# A helical minibinder at the strands and loops of a DNA primase

The target was a DNA primase from Oscillospiraceae, possibly a single domain of the enzyme. Primases make the short RNA primers from which DNA synthesis begins.

Target sequence: MYRHYPEELIEEIRISNDILSVVGEYVKLERKGKNYFGLCPFHSEKTPSFSVDPSKQLYYCFGCGKGGSVIQFVMDAENLDYIEAIKLLAERARIQLPEGSSEEERNIARKSRSF

The site was a surface of β-strands and adjoining loops, bearing aromatic, polar and charged side chains. An 80-residue minibinder faced it with its second and third helices.

Starting binder sequence: GDEERKKKVKKAIKIFKKLYKELKKKLDKGKISEEQYAEFLMMLEMLYDMIEDFAEDGDDEMLDQIVDSLEFLLKKLKKQ

Folding the sequences together gives this model.
Amino acid sequence: MYRHYPEELIEEIRISNDILSVVGEYVKLERKGKNYFGLCPFHSEKTPSFSVDPSKQLYYCFGCGKGGSVIQFVMDAENLDYIEAIKLLAERARIQLPEGSSEEERNIARKSRSF
Amino acid sequence: GDEERKKKVKKAIKIFKKLYKELKKKLDKGKISEEQYAEFLMMLEMLYDMIEDFAEDGDDEMLDQIVDSLEFLLKKLKKQ
Repeated sequence: MYRHYPEELIEEIRISNDILSVVGEYVKLERKGKNYFGLCPFHSEKTPSFSVDPSKQLYYCFGCGKGGSVIQFVMDAENLDYIEAIKLLAERARIQLPEGSSEEERNIARKSRSF
Repeated sequence: GDEERKKKVKKAIKIFKKLYKELKKKLDKGKISEEQYAEFLMMLEMLYDMIEDFAEDGDDEMLDQIVDSLEFLLKKLKKQ
């Protein structure tokens, strides 16, 4: 389990990355009622079944059953592990992460990206 | 029409009741954590809100898709 970052920091990163903004970079979203809908990026479909709830900051695809917060979305969309997704979202929000574990994690991430 | 839409909503509510029962069962058996349980409940709340919105708007196609999704989700939960 990745416990290098305090829960308060994780929550700050989550809140600072609006799910509509992040998801909208991958999915063309159209407003329908309180939610936004588009084609799921995680499975093939022609009818929009991918939904985003901006008030709950959650996504759910009722076509394939994938769902979660913006962190889970980035993990799935970029094929990243939890720490890598947190780093990406922190960078997007200009939130500095603690240095104590960064060097070791950077070395691991470099090896992962060279596949 | 209205009568067909009411039947779809009733079917969805039935599936929700089964989903809640299955999730509680998995929590009690220790197959999911309390955090996972809470996350699932939030997702079910989102789906319930969408059913109410689609029913109010008369969006029968989206109601059909959500009912199918709920049936699929229930099947997955029972297999775990």

The structures and binding effects described here, however plausible, were computed and not measured. Each step made one or two replacements in the best design so far, called the reference, and was judged against it.

## Around the target's Phe37 and Phe62

Step 1 introduced Met62Lys in helix 3 of the binder, where the methionine had rested against target Phe37 and Phe62. Per the model, the replacement probably enhanced recognition of the target, and the variant became the reference.

The lysine gave up Phe37, stayed against Phe62 and formed a hydrogen bond to the backbone of target Pro48. Lysine can lay its hydrocarbon stem on a ring while its amino group reaches a polar partner, which probably suited this spot. The gain came even though binder Glu35 now lay near the like charge of target Glu7.

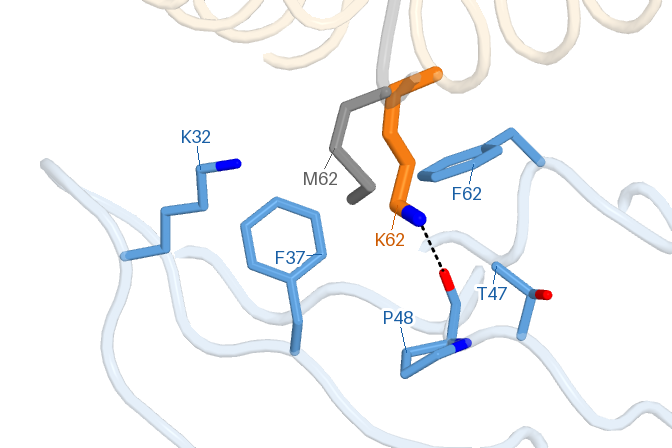
Binder Met62Lys near target Phe37, Pro48 and Phe62, with the old side chain in gray, the new one in orange and target residues in blue. The close-ups each come from a single predicted structure, whose polar contacts are dashed; the text counts only contacts that most of the models share.

Step 2 combined Met43Val and Met50Ser in helix 2. Met43 had touched target Tyr60 and Gly67, while Met50 had lain against target Phe37, Ser51 and Phe62. The variant was predicted to lose a great deal of affinity and was set aside.

Val43 reached only Tyr60, and Ser50 traded its packing for a hydrogen bond to target Asn35. Binder Lys62 and Gln65 came away from target Phe62, although binder Leu47 now met that ring. Shortening both methionines probably left too little nonpolar surface in contact, but their separate effects were unknown.

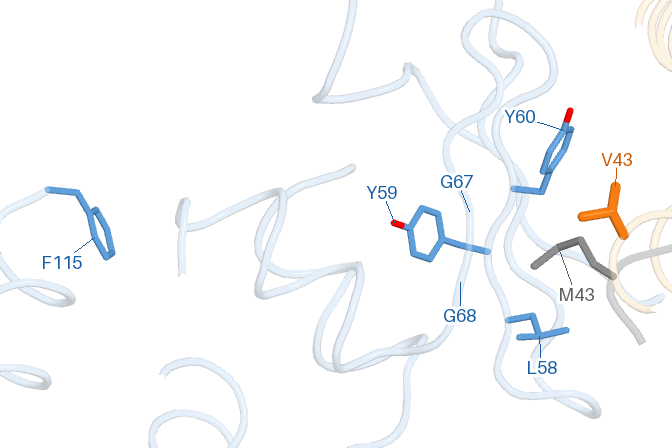
Binder Met43Val with target Leu58, Tyr60, Gly67 and Gly68.

Step 3 paired Phe54Lys in helix 2 with Gln80Phe at the binder's C-terminus. Phe54 had leaned on target Lys32 and Phe37, whereas Gln80 had made no lasting contact. With these replacements, the binder was expected to bind far less avidly, and neither was kept.

No reliable bound arrangement emerged. Exchanging an aromatic partner of Phe37 for a positive charge beside Lys32 was a plausible cause, though a contribution from Gln80Phe could not be excluded.

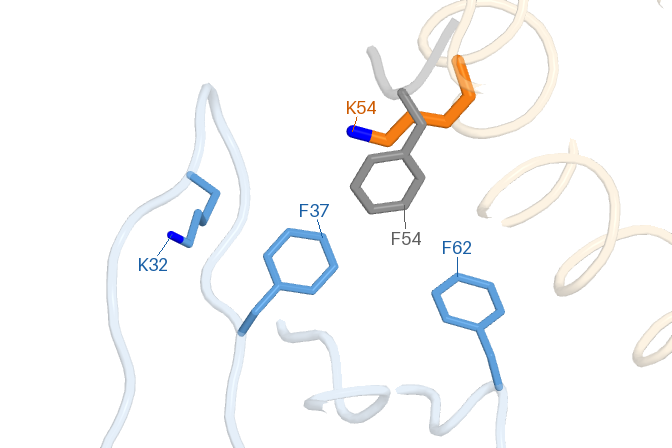
Binder Phe54Lys with target Lys32, Phe37 and Phe62.

## The strand bearing the target's Leu58 and Tyr60

Step 4 made Met46Ile in helix 2. The methionine had stretched across target Ser51, Val52, Asp53, Leu58, Tyr59 and Tyr60. In the prediction, this rendered the binder much less potent than the reference, which therefore stood.

The variant could not be placed on the target with confidence. Isoleucine is also hydrophobic, but it is shorter and branches next to the backbone. It probably could not follow the sheet as the flexible methionine had.

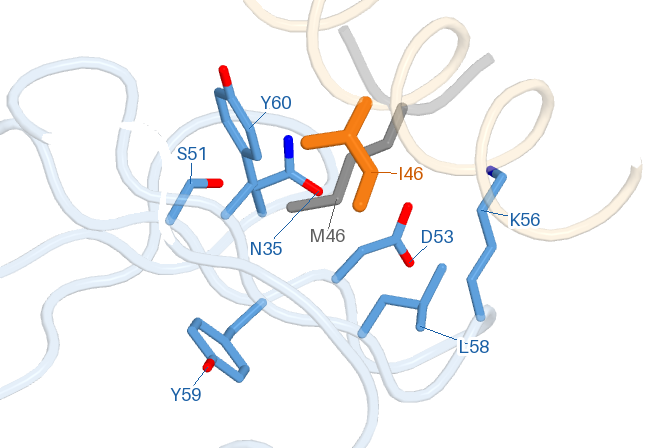
Binder Met46Ile with target Ser51, Asp53, Leu58, Tyr59 and Tyr60.

Step 5 tested Leu47Phe at the next position of helix 2, where leucine had sat against target Tyr60. Checked in silico, it looked like a severe downgrade and was dropped.

Again there was no dependable complex to inspect. Aromatic rings often pair well, but only when space allows, and a rigid phenyl ring may not have fitted where leucine did.

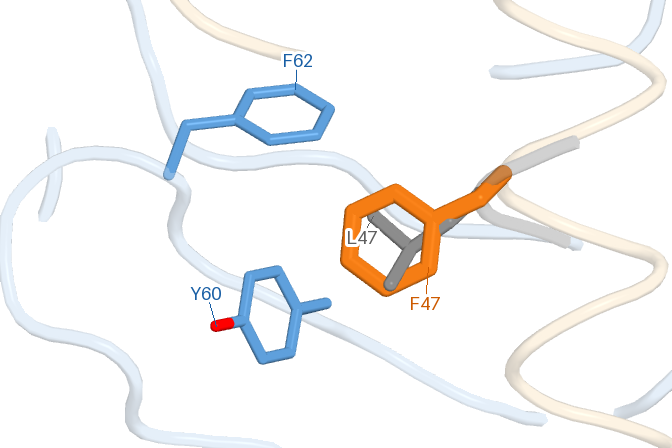
Binder Leu47Phe with target Tyr60 and Phe62.

Step 6 brought together Lys29Gln in helix 1 and Leu73Gln in helix 3. Lys29 had no persistent contact with the target, and Leu73 only grazed target Tyr60. According to the model, the pair probably improved recognition, and both replacements entered the reference.

Gln73 settled against Tyr60 and formed hydrogen bonds to it and to the backbone of target Gly65. Gln29 stayed clear of the interface, and binder Asp59 lost its salt bridge to target Lys32. The amide at position 73, offering polar bonds that leucine could not, was the likelier source of the gain, although it was not tested alone.

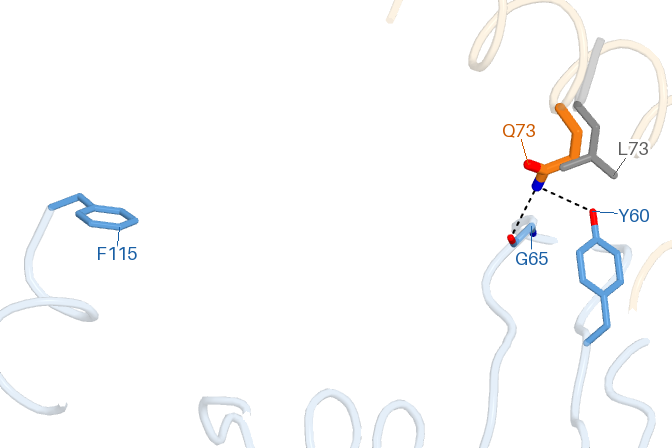
Binder Leu73Gln with target Tyr60, Gly65 and Phe115.

Step 7 joined Glu35Thr and Leu47Tyr, both in helix 2. Glu35 had no stable contact in the reference, and Leu47 lay against target Tyr60. The variant was computed to lose much of its affinity, so it was not carried forward.

Its position on the target was left uncertain. Because phenylalanine alone had fared similarly at position 47, the bulky tyrosine was the natural suspect, but Glu35Thr may also have mattered.

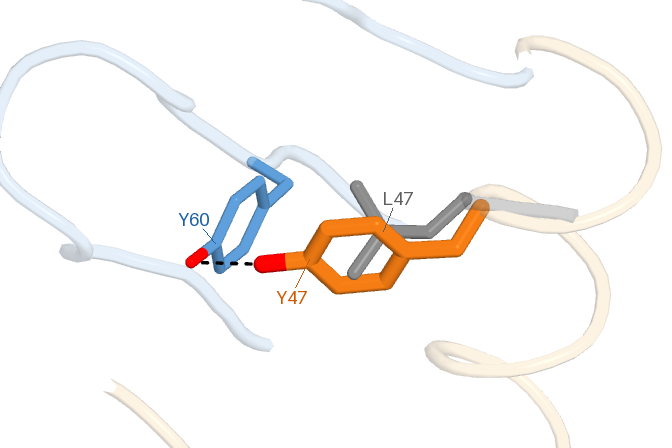
Binder Leu47Tyr with target Tyr60.

Step 8 introduced Glu39Ile in helix 2, where the glutamate had touched target Leu58. With isoleucine there, the modelled binder held the target less avidly, and the glutamate was retained.

Ile39 made no consistent contact with the target. A hydrophobic residue might seem the better neighbour for a leucine, but glutamate's longer side chain had probably supplied reach that isoleucine lacked.

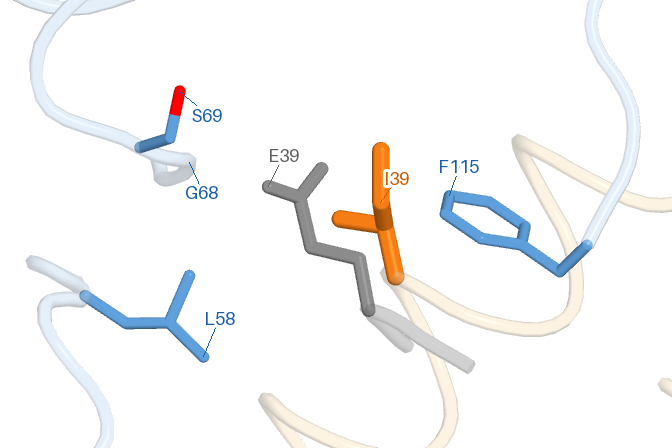
Binder Glu39Ile with target Leu58, Gly68 and Phe115.

## Helices 2 and 3 over the sheet

Step 9 made Ser69Thr in helix 3. The serine had hydrogen-bonded to target Tyr60 and nestled against both that ring and target Phe62. The replacement was predicted to leave the binder far less potent and was discarded.

Thr69 still touched Phe62 and bonded to its backbone, but it lost Tyr60. One turn along the helix, binder Gln73 lost its packing on Tyr60 and its bond to target Gly65. Threonine's extra methyl group probably shifted a closely fitted stretch of helix, disturbing a neighbour as well.

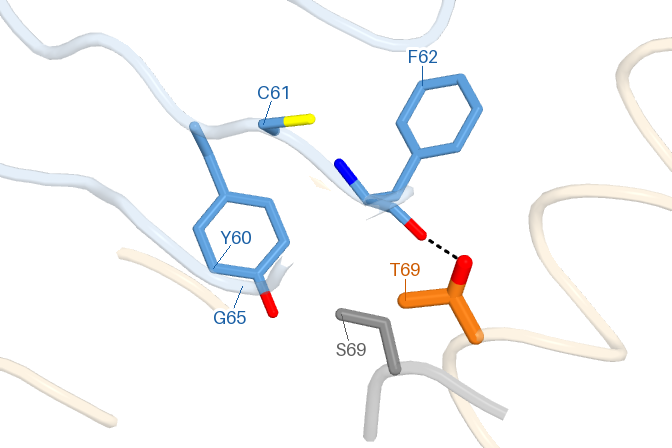
Binder Ser69Thr with target Tyr60, Phe62 and Gly65.

Step 10 placed Met46Trp in helix 2, replacing the methionine that spanned target Ser51 to Asp53 and Leu58 to Tyr60. Evaluated by computation, it looked like a downgrade, though a milder one than isoleucine, and it was not adopted.

Tryptophan covered the same residues, added target Lys56 and hydrogen-bonded to target Asn35. Elsewhere, however, binder Glu45 left Lys56 and binder Met50 left target Phe62. The large ring apparently had the reach this position needed, but at some cost to the fit of its neighbours.

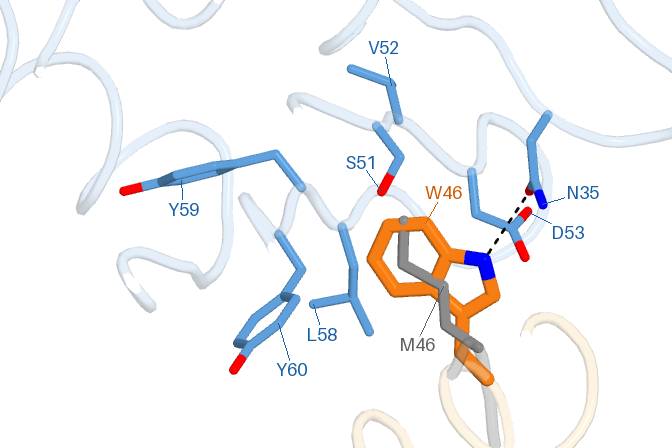
Binder Met46Trp with target Asn35, Ser51, Asp53, Leu58 and Tyr60.

Step 11 tried Leu47Ser at the helix 2 position facing target Tyr60. Per the model, it probably impaired recognition severely, and leucine stayed.

No convincing bound structure was obtained. Serine would presumably leave a gap where the aromatic residues had been too bulky. Together, these variants suggested that position 47 needed a nonpolar side chain of about leucine's size and shape.

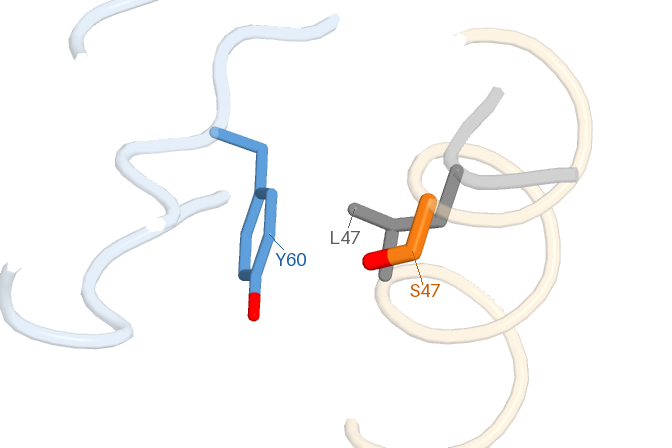
Binder Leu47Ser with target Tyr60.

## Helix 3 beside the target's Phe62

Step 12 made Ile66Leu in helix 3, where isoleucine had rested on target Phe62. The variant was predicted to gain affinity and became the new reference.

Leu66 touched the same ring. Binder Asp59 recovered its salt bridge with target Lys32, while binder Met50 lost contact with Phe62. These small shifts did not clearly explain the gain. Leucine generally suits a helix better than isoleucine, and that may have helped.

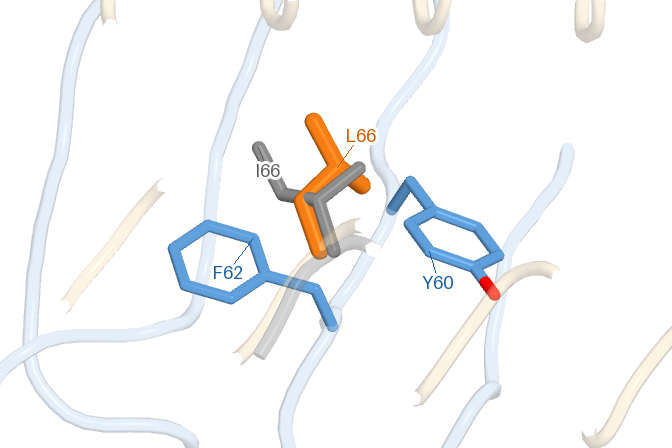
Binder Ile66Leu with target Tyr60 and Phe62.

Step 13 combined Gln36Glu in helix 2 with Gln65Lys in helix 3. Gln36 had no regular partner on the target, and Gln65 had lain against target Phe62. With both replacements, the binder was expected to bind more avidly, and both were carried forward.

Lys65 remained on Phe62 and added hydrogen bonds to target Thr47 and Ser49, while Glu36 made no lasting contact. As at binder position 62, a lysine combined packing with polar bonding. This probably accounted for the gain, though the pairing prevented firm attribution.

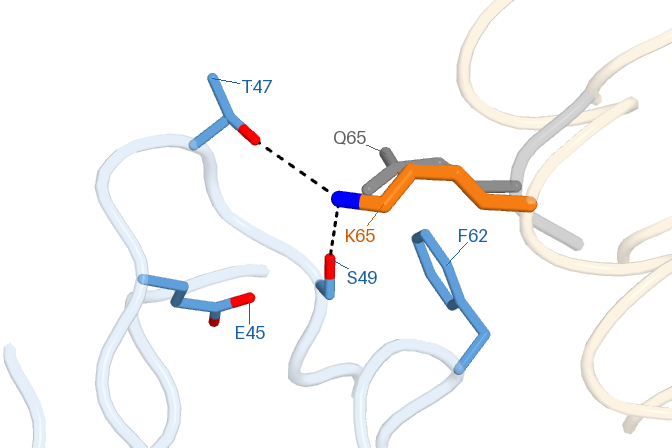
Binder Gln65Lys with target Glu45, Thr47, Ser49 and Phe62.

## The sheet and its adjoining loops

Step 14 applied Met46Ile to the updated reference, in which this helix 2 methionine covered target Ser51 to Asp53, Leu58 and Tyr59. The calculation made the binder far less potent, and methionine was kept.

As before, no trustworthy placement was found. The intervening changes had not made isoleucine acceptable, supporting the inference that the sheet called for a longer side chain here.

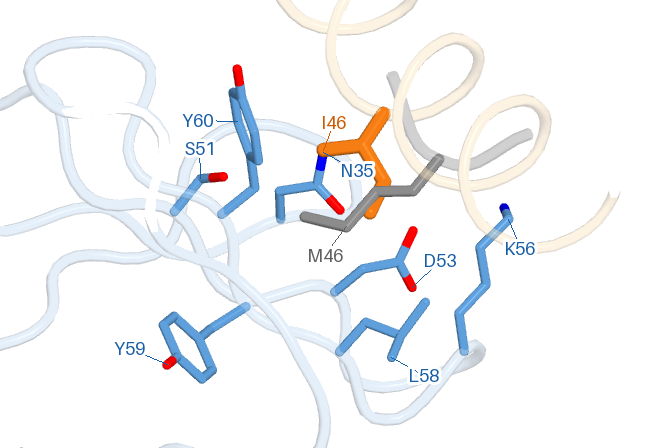
Binder Met46Ile with target Ser51, Asp53, Leu58 and Tyr59.

Step 15 revisited Ser69Thr in helix 3, where serine still bonded to target Tyr60 and touched Tyr60 and Phe62. In silico, it looked like a large downgrade and was set aside.

Thr69 again bonded to the backbone of Phe62 while losing Tyr60, and binder Gln73 suffered the same losses as before. New packing by binder Met42 on target Leu58, and by binder Met50 on target Ser51 and Phe62, did not compensate. The repetition suggested that the added methyl group was poorly accommodated.

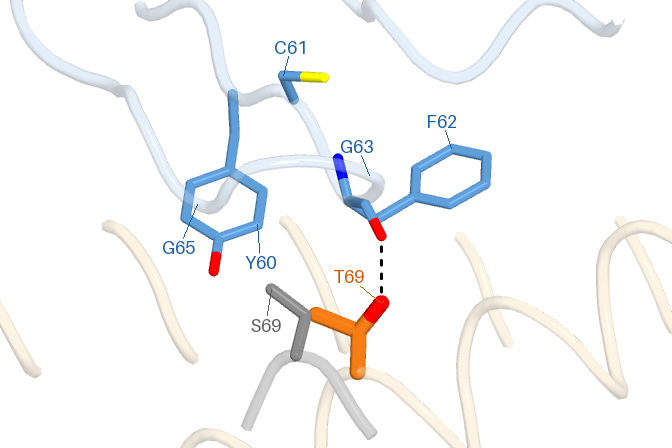
Binder Ser69Thr with target Tyr60, Cys61, Phe62 and Gly65.

Step 16 made Lys65Val in helix 3. The lysine had bonded to target Thr47 and Ser49 while lying against Phe62. The model indicated that recognition was probably greatly impaired, so the reference was unchanged.

Valine kept the contact with Phe62 but could form neither hydrogen bond. Glutamine had also lacked those bonds, so valine's short, branched shape may have added to the penalty. Touching the ring was apparently only part of this position's role.

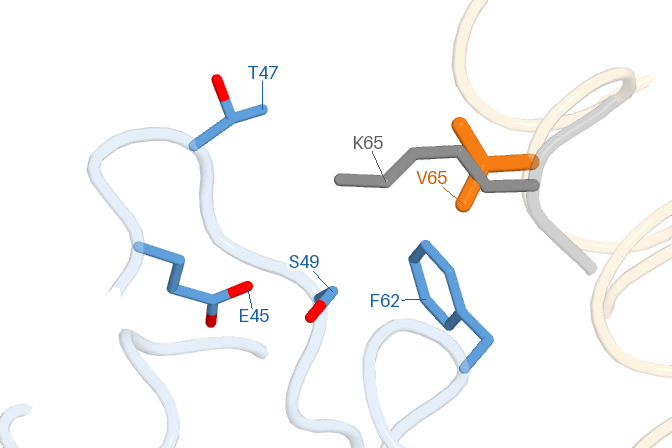
Binder Lys65Val with target Glu45, Thr47, Ser49 and Phe62.

## What the target asked of a binder

The best design was the one reached in step 13, carrying Lys29Gln, Gln36Glu, Met62Lys, Gln65Lys, Ile66Leu and Leu73Gln. It was predicted to bind far better than the starting design, with a confidently modelled interface.

Final binder sequence: GDEERKKKVKKAIKIFKKLYKELKKKLDQGKISEEEYAEFLMMLEMLYDMIEDFAEDGDDEKLDKLVDSLEFQLKKLKKQ

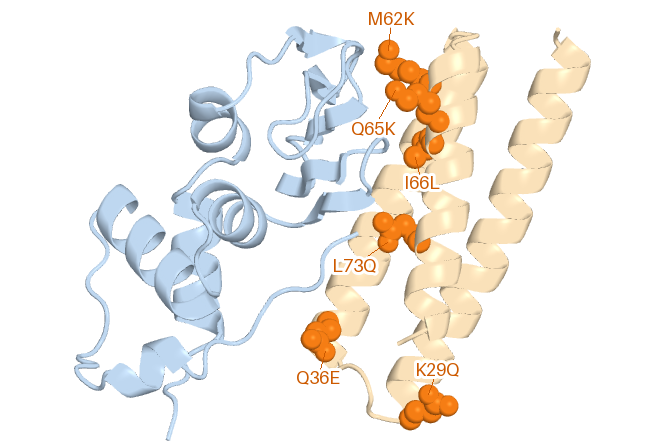
The whole final complex, with the target in pale blue, the binder in pale orange and side chains that differ from the start as orange spheres.

In helix 2, the predictions favored well-fitted nonpolar side chains: flexible Met46 across the target's strands and Leu47 against target Tyr60. Met43, beside target Tyr60 and Gly67, and Phe54, on target Phe37 and Phe62, also appeared worth keeping, as did Met50, although each was changed only as part of a pair. Binder Asp49 and Asp59 supplied salt bridges to target Lys56 and Lys32.

In helix 3, the predictions favored Leu66 and the stems of Lys62 and Lys65 around target Phe62, with Lys65 reaching on to target Thr47 and Ser49. Target Tyr60 was best served by a small hydroxyl-bearing residue at binder position 69 and, probably, a glutamine at 73 that also bonded to the target backbone.

The predictions disfavored aromatic rings at binder positions 46 and 47, and serine at 47. Most consistently, they disfavored side chains that branch next to the backbone: isoleucine at 39, 46 and 66, valine at 65 and threonine at 69 each fared worse than an alternative without that branch.